How can a binder cover greasy side chains without stranding the charges beside them? This site mixes leucine-rich helices and loops with glutamates and arginines, and any polar group buried in binding needs a partner to replace the water it loses. The target is an excisionase-family DNA binding domain protein from Clostridia, and the binder is a nanobody. All structures and outcomes here come from a structure prediction model and are untested by experiment.

Target sequence: MRLGDLRDLPPFLTVEEAAELLRLKKRTAYDLVARGEIPSVRLGRFIRIPAASVIRMARLGELEEGGAGPEKHNS

Starting nanobody: QVQLVESGGRLVQTGGSLRLSCAASGDTDSIVTMGWFRQAPGKEREFVAAIIRTGGYTYYADSVAGRFTISRDNAKNTVALQMNSLKPEDTAIYYCAAKSVDGGGIFRVYWGQGTQVTVSS

Predicted complex (target, then binder):
């Protein structure tokens, strides 16, 4: 799979940049980061969001689920 | 709620080109990503291509990379799939899909009804 446009994306985003990509309000994005639902790392006093994690959240694909039980009770 | 309507599917010859279109309506501001899946008879539905709304970032299944191009017109909430160098194995029903997010951060995927693409030898 080729992700040509993603090569221009910095490897880490601010929370605000992640919110913009995911179409979330800033408050919601900060809440999701605080709950660990948007993966983050701390670099000194700054919170940074791995761009790859944000892209995985935004992507269309049936293989993006948690991996425990891919098939729901209806198939 | 988001509604998706595909168009453009038809019969084409091997090596030919075809452009599919998908128009979104309803709560289109909630859409994060739009894309295409396909399903050939007797096979499972598979991912084809997608474009993330913010920044216009695109990605493709290996089987179509270099031959298909997805593009978006945000003013019309429309995405298009340009399919070049078509092969018989590209024959399938092509479905438009949209991933949306609500105000609480919950994601949901919506599907169109599909458009038939048939590639003859």
């Amino acid at each position: 799979m080729r992700l040509g446009d993603l090569r221009d994306l910095p490897p880490f985003l601010t929370v605000e940049e992640a919110a913009e990509l995911l179409r979330l309000k800033k408050r919601t994005a900060y809440d999701l980061v605080a709950r660990g639902e948007i993966p983050s790392v701390r670099l000194g006093r700054f919170i940074r969001i791995p761009a790859a994690s944000v892209i995985r959240m935004a992507r269309l694909g049936e293989l993006e689920e948690g991996g425990a039980g891919p098939e729901k009770h209806n198939s | 709620q988001v509604q998706l309507v595909e168009s453009g599917g038809r019969l084409v010859q091997t090596g030919g080109s075809l452009r599919l279109s998908c128009a979104a309506s309803g709560d289109t501001d909630s859409i994060v990503t739009m894309g295409w899946f396909r399903q050939a008879p007797g096979k499972e539905r598979e991912f084809v291509a997608a474009i993330i709304r913010t920044g216009g970032y695109t990605y493709y299944a290996d089987s179509v990379a270099g031959r298909f191009t997805i593009s978006r017109d945000n003013a019309k909430n429309t995405v298009a799939l340009q399919m070049n160098s078509l092969k018989p194995e590209d024959t399938a029903i092509y479905y438009c899909a949209a991933k949306s997010v609500d105000g609480g951060g919950i994601f949901r995927v919506y599907w169109g009804q599909g458009t038939q693409v048939t590639v003859s030898s």

Residues are numbered sequentially along each chain, without an antibody numbering scheme. Swaps are always in the nanobody, whose binding loops are CDR1, CDR2 and CDR3. Each variant is made from, and compared with, the working design: the best so far, initially the starting nanobody.

## Lys99 and Phe107

What does Lys99→Asp + Phe107→Ile do in CDR3?

Result: The pair is predicted to be severely damaging, with no reliable placement on the target. Lys99 hydrogen-bonds to the backbone of target Met57 and Arg59 and forms a salt bridge with Glu64. Aspartate can do neither, while isoleucine may cover less of target Leu22 and Met57 than Phe107 does.

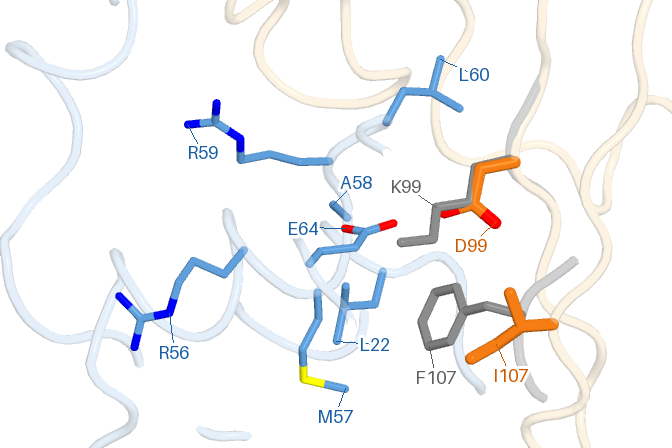
Lys99→Asp + Phe107→Ile on the earlier pose near target Leu22, Met57 and Glu64, with old side chains gray, new ones orange and target residues blue. Only one of the repeated predictions is pictured each time, with dashes for its possible hydrogen bonds; the text goes by what most predictions agree on, which may be fewer bonds.

## Thr33 and Thr54

How do aromatics fare in Thr33→Trp + Thr54→Phe?

Result: The calculation strongly disfavors them and finds no dependable pose. Thr33 in CDR1 hydrogen-bonds to the backbone of target Ala58, and Thr54 in CDR2 to that of Glu20. Large rings probably crowd these spots while removing both hydroxyls.

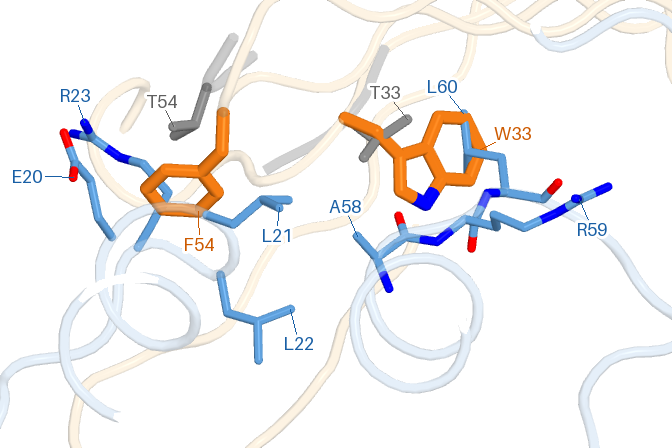
Thr33→Trp + Thr54→Phe on the earlier pose, near target Glu20 and Ala58.

## Val101 and Asp102

What about a greasier CDR3, with Val101→Trp + Asp102→Leu?

Result: Predicted binding is far worse, and the placement becomes uncertain. Val101 rests against target Leu24, which Asp102 only grazes. Tryptophan may not fit, or the loop may need its exposed charge.

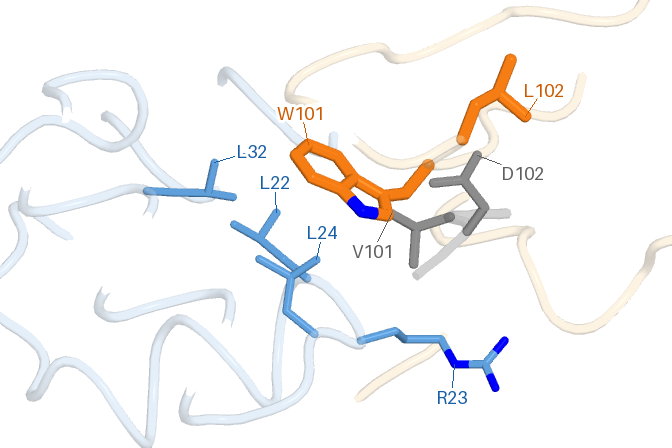
Val101→Trp + Asp102→Leu near target Leu22 and Leu24.

## Arg53 and Gly56

What follows from Arg53→Asp + Gly56→Ala in CDR2?

Result: By the model, this variant is less likely to bind. Asp53 replaces a like-charge encounter with target Arg23 by a salt bridge, and the binder's Phe47 gains contact with target Gly61. Position 56 stays clear of the target. The contacts do not explain the decline, though losing glycine might strain the loop.

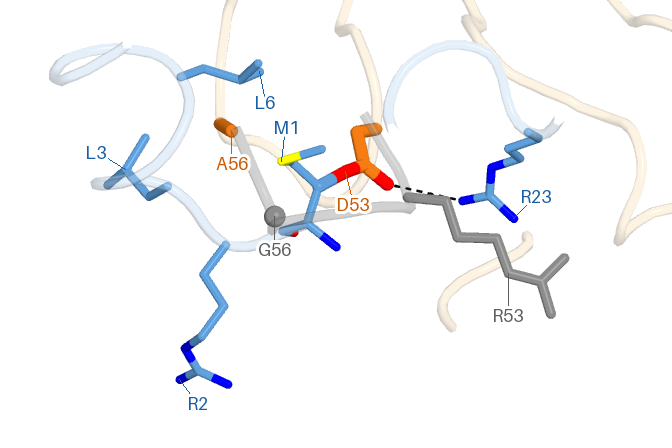
Arg53→Asp + Gly56→Ala with target Leu3, Leu6 and Arg23.

## Gly35 and Phe107

How is Gly35→Phe + Phe107→Leu received?

Result: It is heavily disfavored by the calculation, which cannot place it confidently. Gly35, at the end of CDR1, just reaches target Leu60, so a ring there may obstruct that leucine. The smaller residue at 107 could also loosen packing on target Leu22 and Met57.

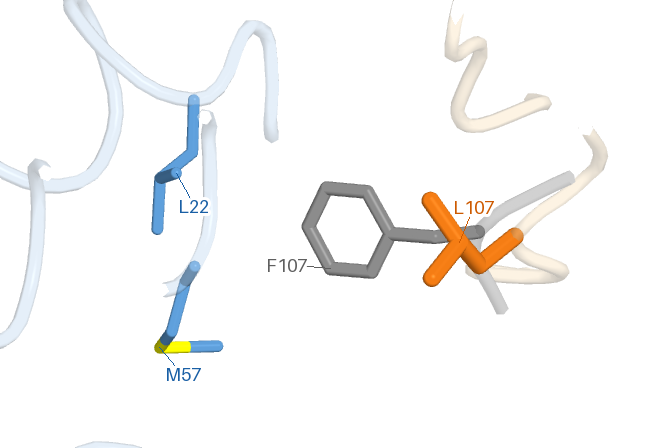
Phe107→Leu on the earlier pose, beside target Leu22 and Met57.

## Ile52 and Gly56

What does Ile52→Leu + Gly56→Met do to CDR2?

Result: The variant is predicted to bind worse. Ile52 packs against target Ile55 and Ala58, whereas leucine only brushes Leu21. Met56 reaches target Leu3 and Gly4, but the binder's Lys99 loses its salt bridge. Both replacements of Gly56 accompany a decline, although neither isolates it.

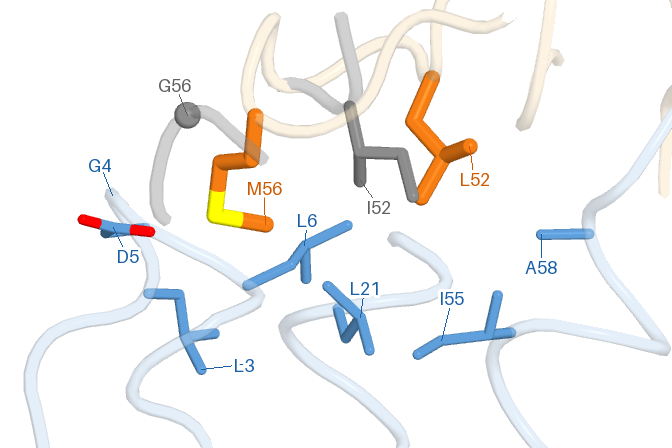
Ile52→Leu + Gly56→Met among target Leu3, Gly4, Leu21, Ile55 and Ala58.

## Tyr59 and Gly105

How does Tyr59→Ile + Gly105→Lys fare?

Result: The model makes binding much less likely and offers no trustworthy pose. Tyr59 in CDR2 lies against target Arg59 and hydrogen-bonds to the Leu60 backbone, a bond isoleucine cannot make. In CDR3, lysine brings charge where glycine skims target Leu24, Thr28 and Leu32.

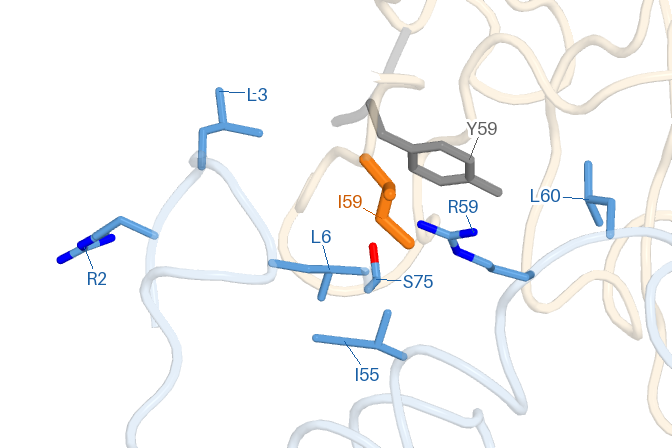
Tyr59→Ile near target Leu6, Arg59 and Leu60.

## Thr33 and Thr58

What happens with Thr33→Ile + Thr58→Ile?

Result: Severe damage is predicted, with no settled pose. Thr58 in CDR2 has no steady target contact at this stage. That makes Thr33 the likelier cause, since isoleucine keeps its branching but cannot hydrogen-bond to target Ala58.

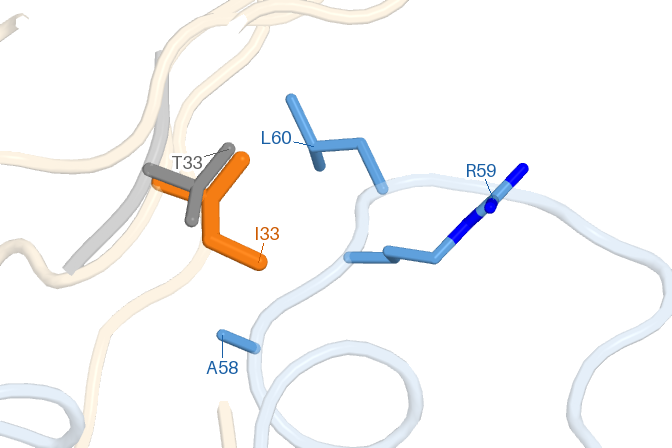
Thr33→Ile on the earlier pose, beside target Ala58 and Leu60.

## Thr33 and Thr54, aliphatic swaps

What about Thr33→Val + Thr54→Ile?

Result: This pair is predicted to bind far worse and cannot be reliably placed. Valine nearly matches threonine in shape, so the lost hydrogen bonds to target Ala58 and Glu20 are a likelier explanation than bulk alone. Every replacement of Thr33 fares badly, though always alongside another swap.

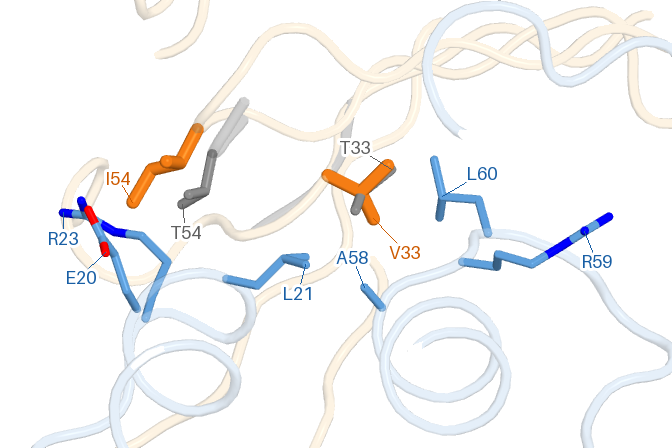
Thr33→Val + Thr54→Ile on the earlier pose, near target Glu20 and Ala58.

## Gly55 and Tyr57

What comes of Gly55→Arg + Tyr57→Leu in CDR2?

Result: The pair is predicted to be advantageous and enters the working design. Leu57 keeps tyrosine's packing on target Leu6 and Leu9 while leaving Asp5. Arg55 lightly touches target Leu9 and Glu20, bringing positive charge toward an acidic patch. The binder's Ala65 also meets target Arg2. Lys99 loses its salt bridge to target Glu64, which therefore seems dispensable.

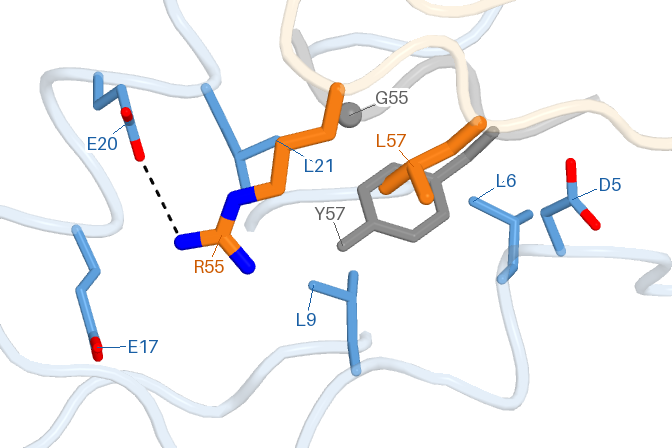
Gly55→Arg + Tyr57→Leu near target Leu6, Leu9, Glu17 and Glu20.

## Ile52 and Gly104

How do the polar swaps Ile52→Glu + Gly104→Gln fare?

Result: The calculation disfavors them sharply, leaving the pose in doubt. Ile52 sits against target Ala58, where glutamate would probably bury an unpaired charge. Gly104 in CDR3 grazes target Thr28 and Leu32, and glutamine may crowd them.

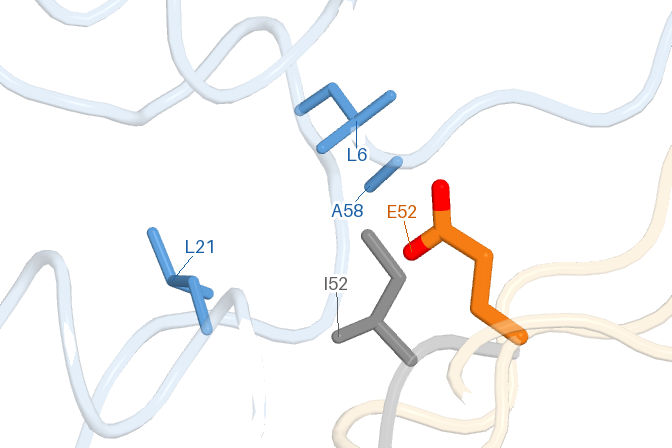
Ile52→Glu near target Leu6, Leu21 and Ala58.

## Ser30 and Gly105

What does Ser30→Ala in CDR1 + Gly105→Leu in CDR3 do?

Result: This variant is predicted to bind better and becomes the working design. Where glycine only skims the surface, Leu105 packs against target Leu32 and Glu37. Position 30 has no steady contact either way, so added nonpolar burial at 105 is the likelier cause. The binder's Arg55 gains target Leu21, while Val32, Ile52 and Thr54 each lose some packing.

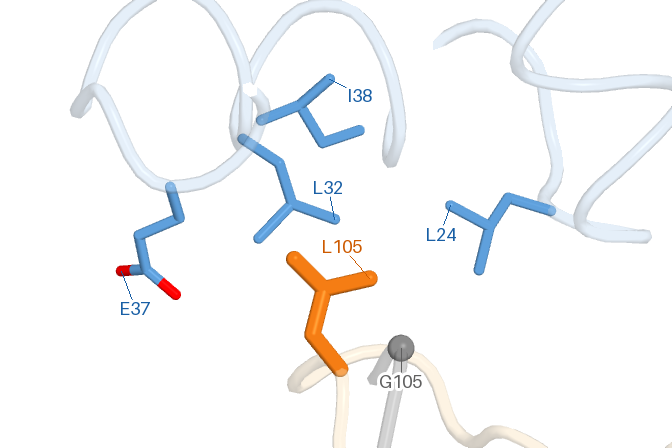
Gly105→Leu with target Leu32, Glu37 and Ile38.

## Val101 and Gly103

What follows from Val101→Gly + Gly103→Asp in CDR3?

Result: The calculation favors the pair, and both swaps are carried forward. Asp103 turns glancing contacts into packing and hydrogen bonds with target Thr28 and the Lys25 backbone. Val101 by now only brushes target Leu22, so glycine sacrifices little and may let the loop adjust. The binder's Leu105 gains target Ile38, although Phe107 loosens from target Met57 and Ile31 loses a backbone bond to target Arg23.

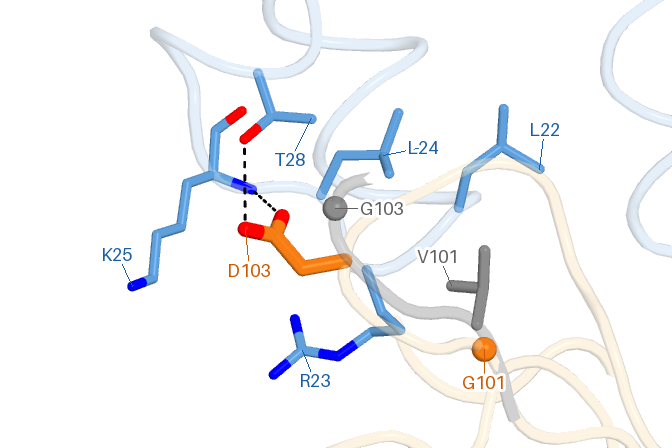
Val101→Gly + Gly103→Asp near target Leu22, Lys25 and Thr28.

## Arg55 and Thr58

How does CDR2 respond to Arg55→Lys + Thr58→Met?

Result: Predicted binding is much worse, and the pose shifts. In the working design, Arg55 now forms salt bridges with target Glu17 and Glu20, and Thr58 hydrogen-bonds to target Asp5. Lys55 merely grazes target Gly4, Met58 has no steady contact, and Thr54 loses its hold on target Glu20. Arginine's broad, forked tip may matter as well as its charge.

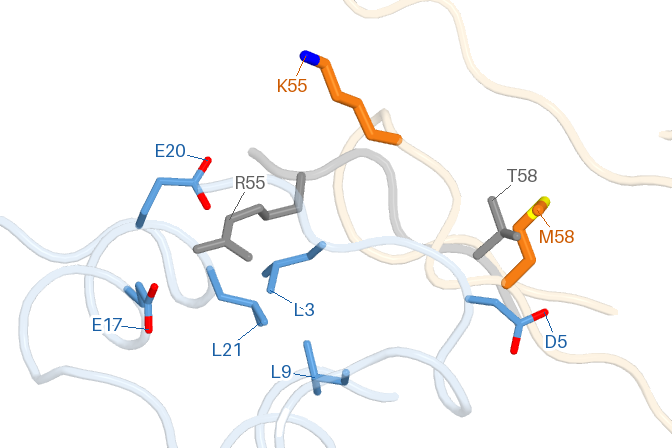
Arg55→Lys + Thr58→Met near target Asp5, Glu17 and Glu20.

## Ala30 and Asp103

What happens with Ala30→Pro + Asp103→Thr?

Result: By the model, binding becomes far less likely. The nanobody moves, and Thr103 keeps none of aspartate's bonds to target Lys25 and Thr28. Position 30 brushes target Arg23 either way, pointing to the lost carboxylate, though proline could also distort CDR1.

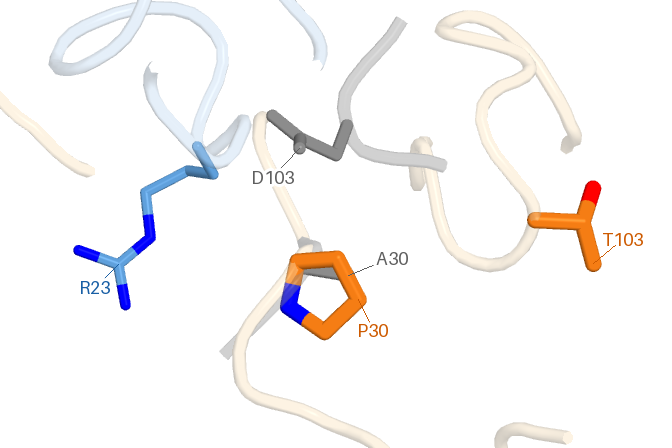
Ala30→Pro + Asp103→Thr near target Arg23, with the old binder laid onto the new pose.

## Ala98 and Asp103

How does CDR3 take Ala98→Gln + Asp103→Asn?

Result: The pair is predicted to be highly damaging. The pose changes, and Asn103 leaves target Lys25 and Thr28, only grazing Arg23. Position 98 touches target Leu60 lightly in both. Since asparagine resembles aspartate in shape, this and the threonine variant suggest that the negative charge matters.

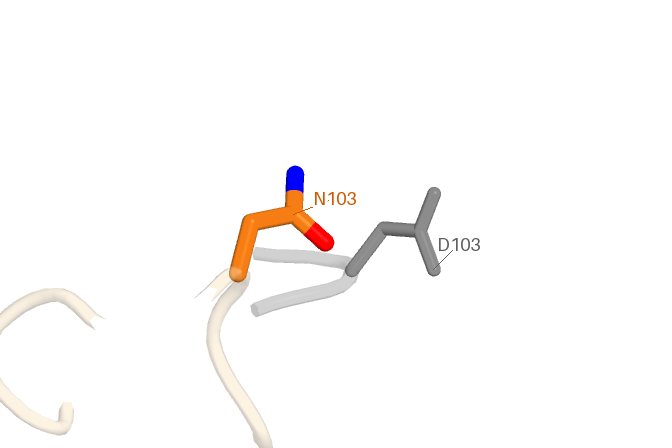
Asp103→Asn, with the old binder laid onto the new pose and no target residue close enough to draw.

## Leu57 and Lys99

What about Leu57→Ile + Lys99→Met?

Result: The calculation strongly disfavors this variant and yields no convincing pose. Methionine resembles lysine's stalk, which lies on target Leu60, but lacks the amino group that bonds to the Met57 and Arg59 backbone. Isoleucine's different branching may also fit target Leu6 and Leu9 less well.

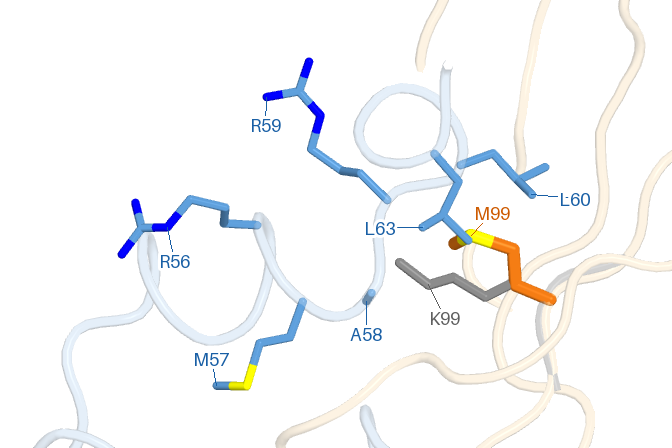
Lys99→Met on the earlier pose, near target Met57, Arg59 and Leu60.

## Tyr59 and Phe107

What does Tyr59→Asn + Phe107→Thr do?

Result: It is predicted to bind far worse, in a shifted pose where neither new residue holds the target. Tyr59 now spans target Met1, Leu3, Leu6 and Arg59 and bonds to the Leu60 backbone, while Phe107 makes only light contact, so losing tyrosine probably costs more. Despite some new packing elsewhere, Arg55 loses target Glu20 and Asp103 loses target Lys25.

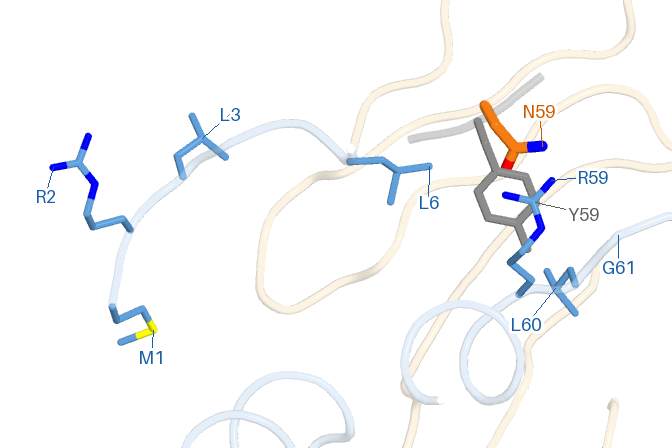
Tyr59→Asn near target Met1, Leu3, Leu6, Arg59 and Leu60.

## What does this target want?

The best design carries Ser30→Ala + Gly55→Arg + Tyr57→Leu + Val101→Gly + Gly103→Asp + Gly105→Leu. It is predicted to bind far better than the starting nanobody, with a confidently modelled interface.

Final nanobody: QVQLVESGGRLVQTGGSLRLSCAASGDTDAIVTMGWFRQAPGKEREFVAAIIRTRGLTYYADSVAGRFTISRDNAKNTVALQMNSLKPEDTAIYYCAAKSGDDGLIFRVYWGQGTQVTVSS

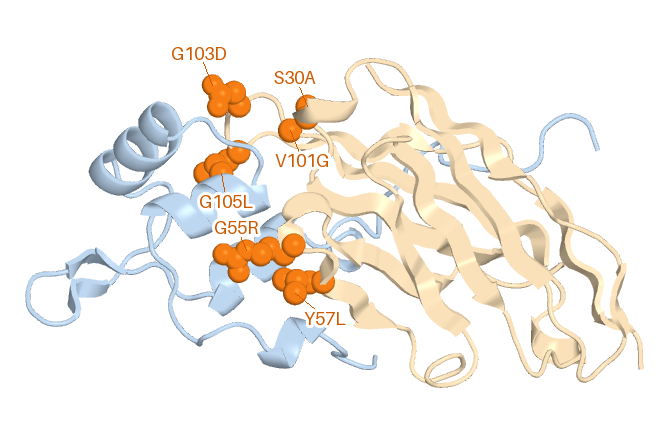
The final complex, with the target pale blue, the binder pale orange and side chains that differ from the start as orange spheres.

The predictions favor nonpolar packing held in place by well-aimed hydrogen bonds. The binder's Phe37, Ala97 and Val109 surround target Leu60, while Thr33, Tyr59 and Lys99 donate hydrogen bonds to the target backbone from Met57 to Leu60. Thr54 bonds to the target's Glu20 backbone, and Thr58 to its Asp5.

Around this core, the model prefers arginine at binder position 55 for target Glu17 and Glu20, and aspartate at 103 for target Lys25 and Thr28. Leucines at 57 and 105 suit the target's greasy patches around Leu6 and Leu32.

The predictions disfavor removing those hydrogen-bonding groups, even with similarly shaped replacements. They also argue against bulk at binder positions 35 and 101, charge at 52, and replacing Gly56 or Phe107. Because every swap comes paired with another, each single-position preference remains an inference.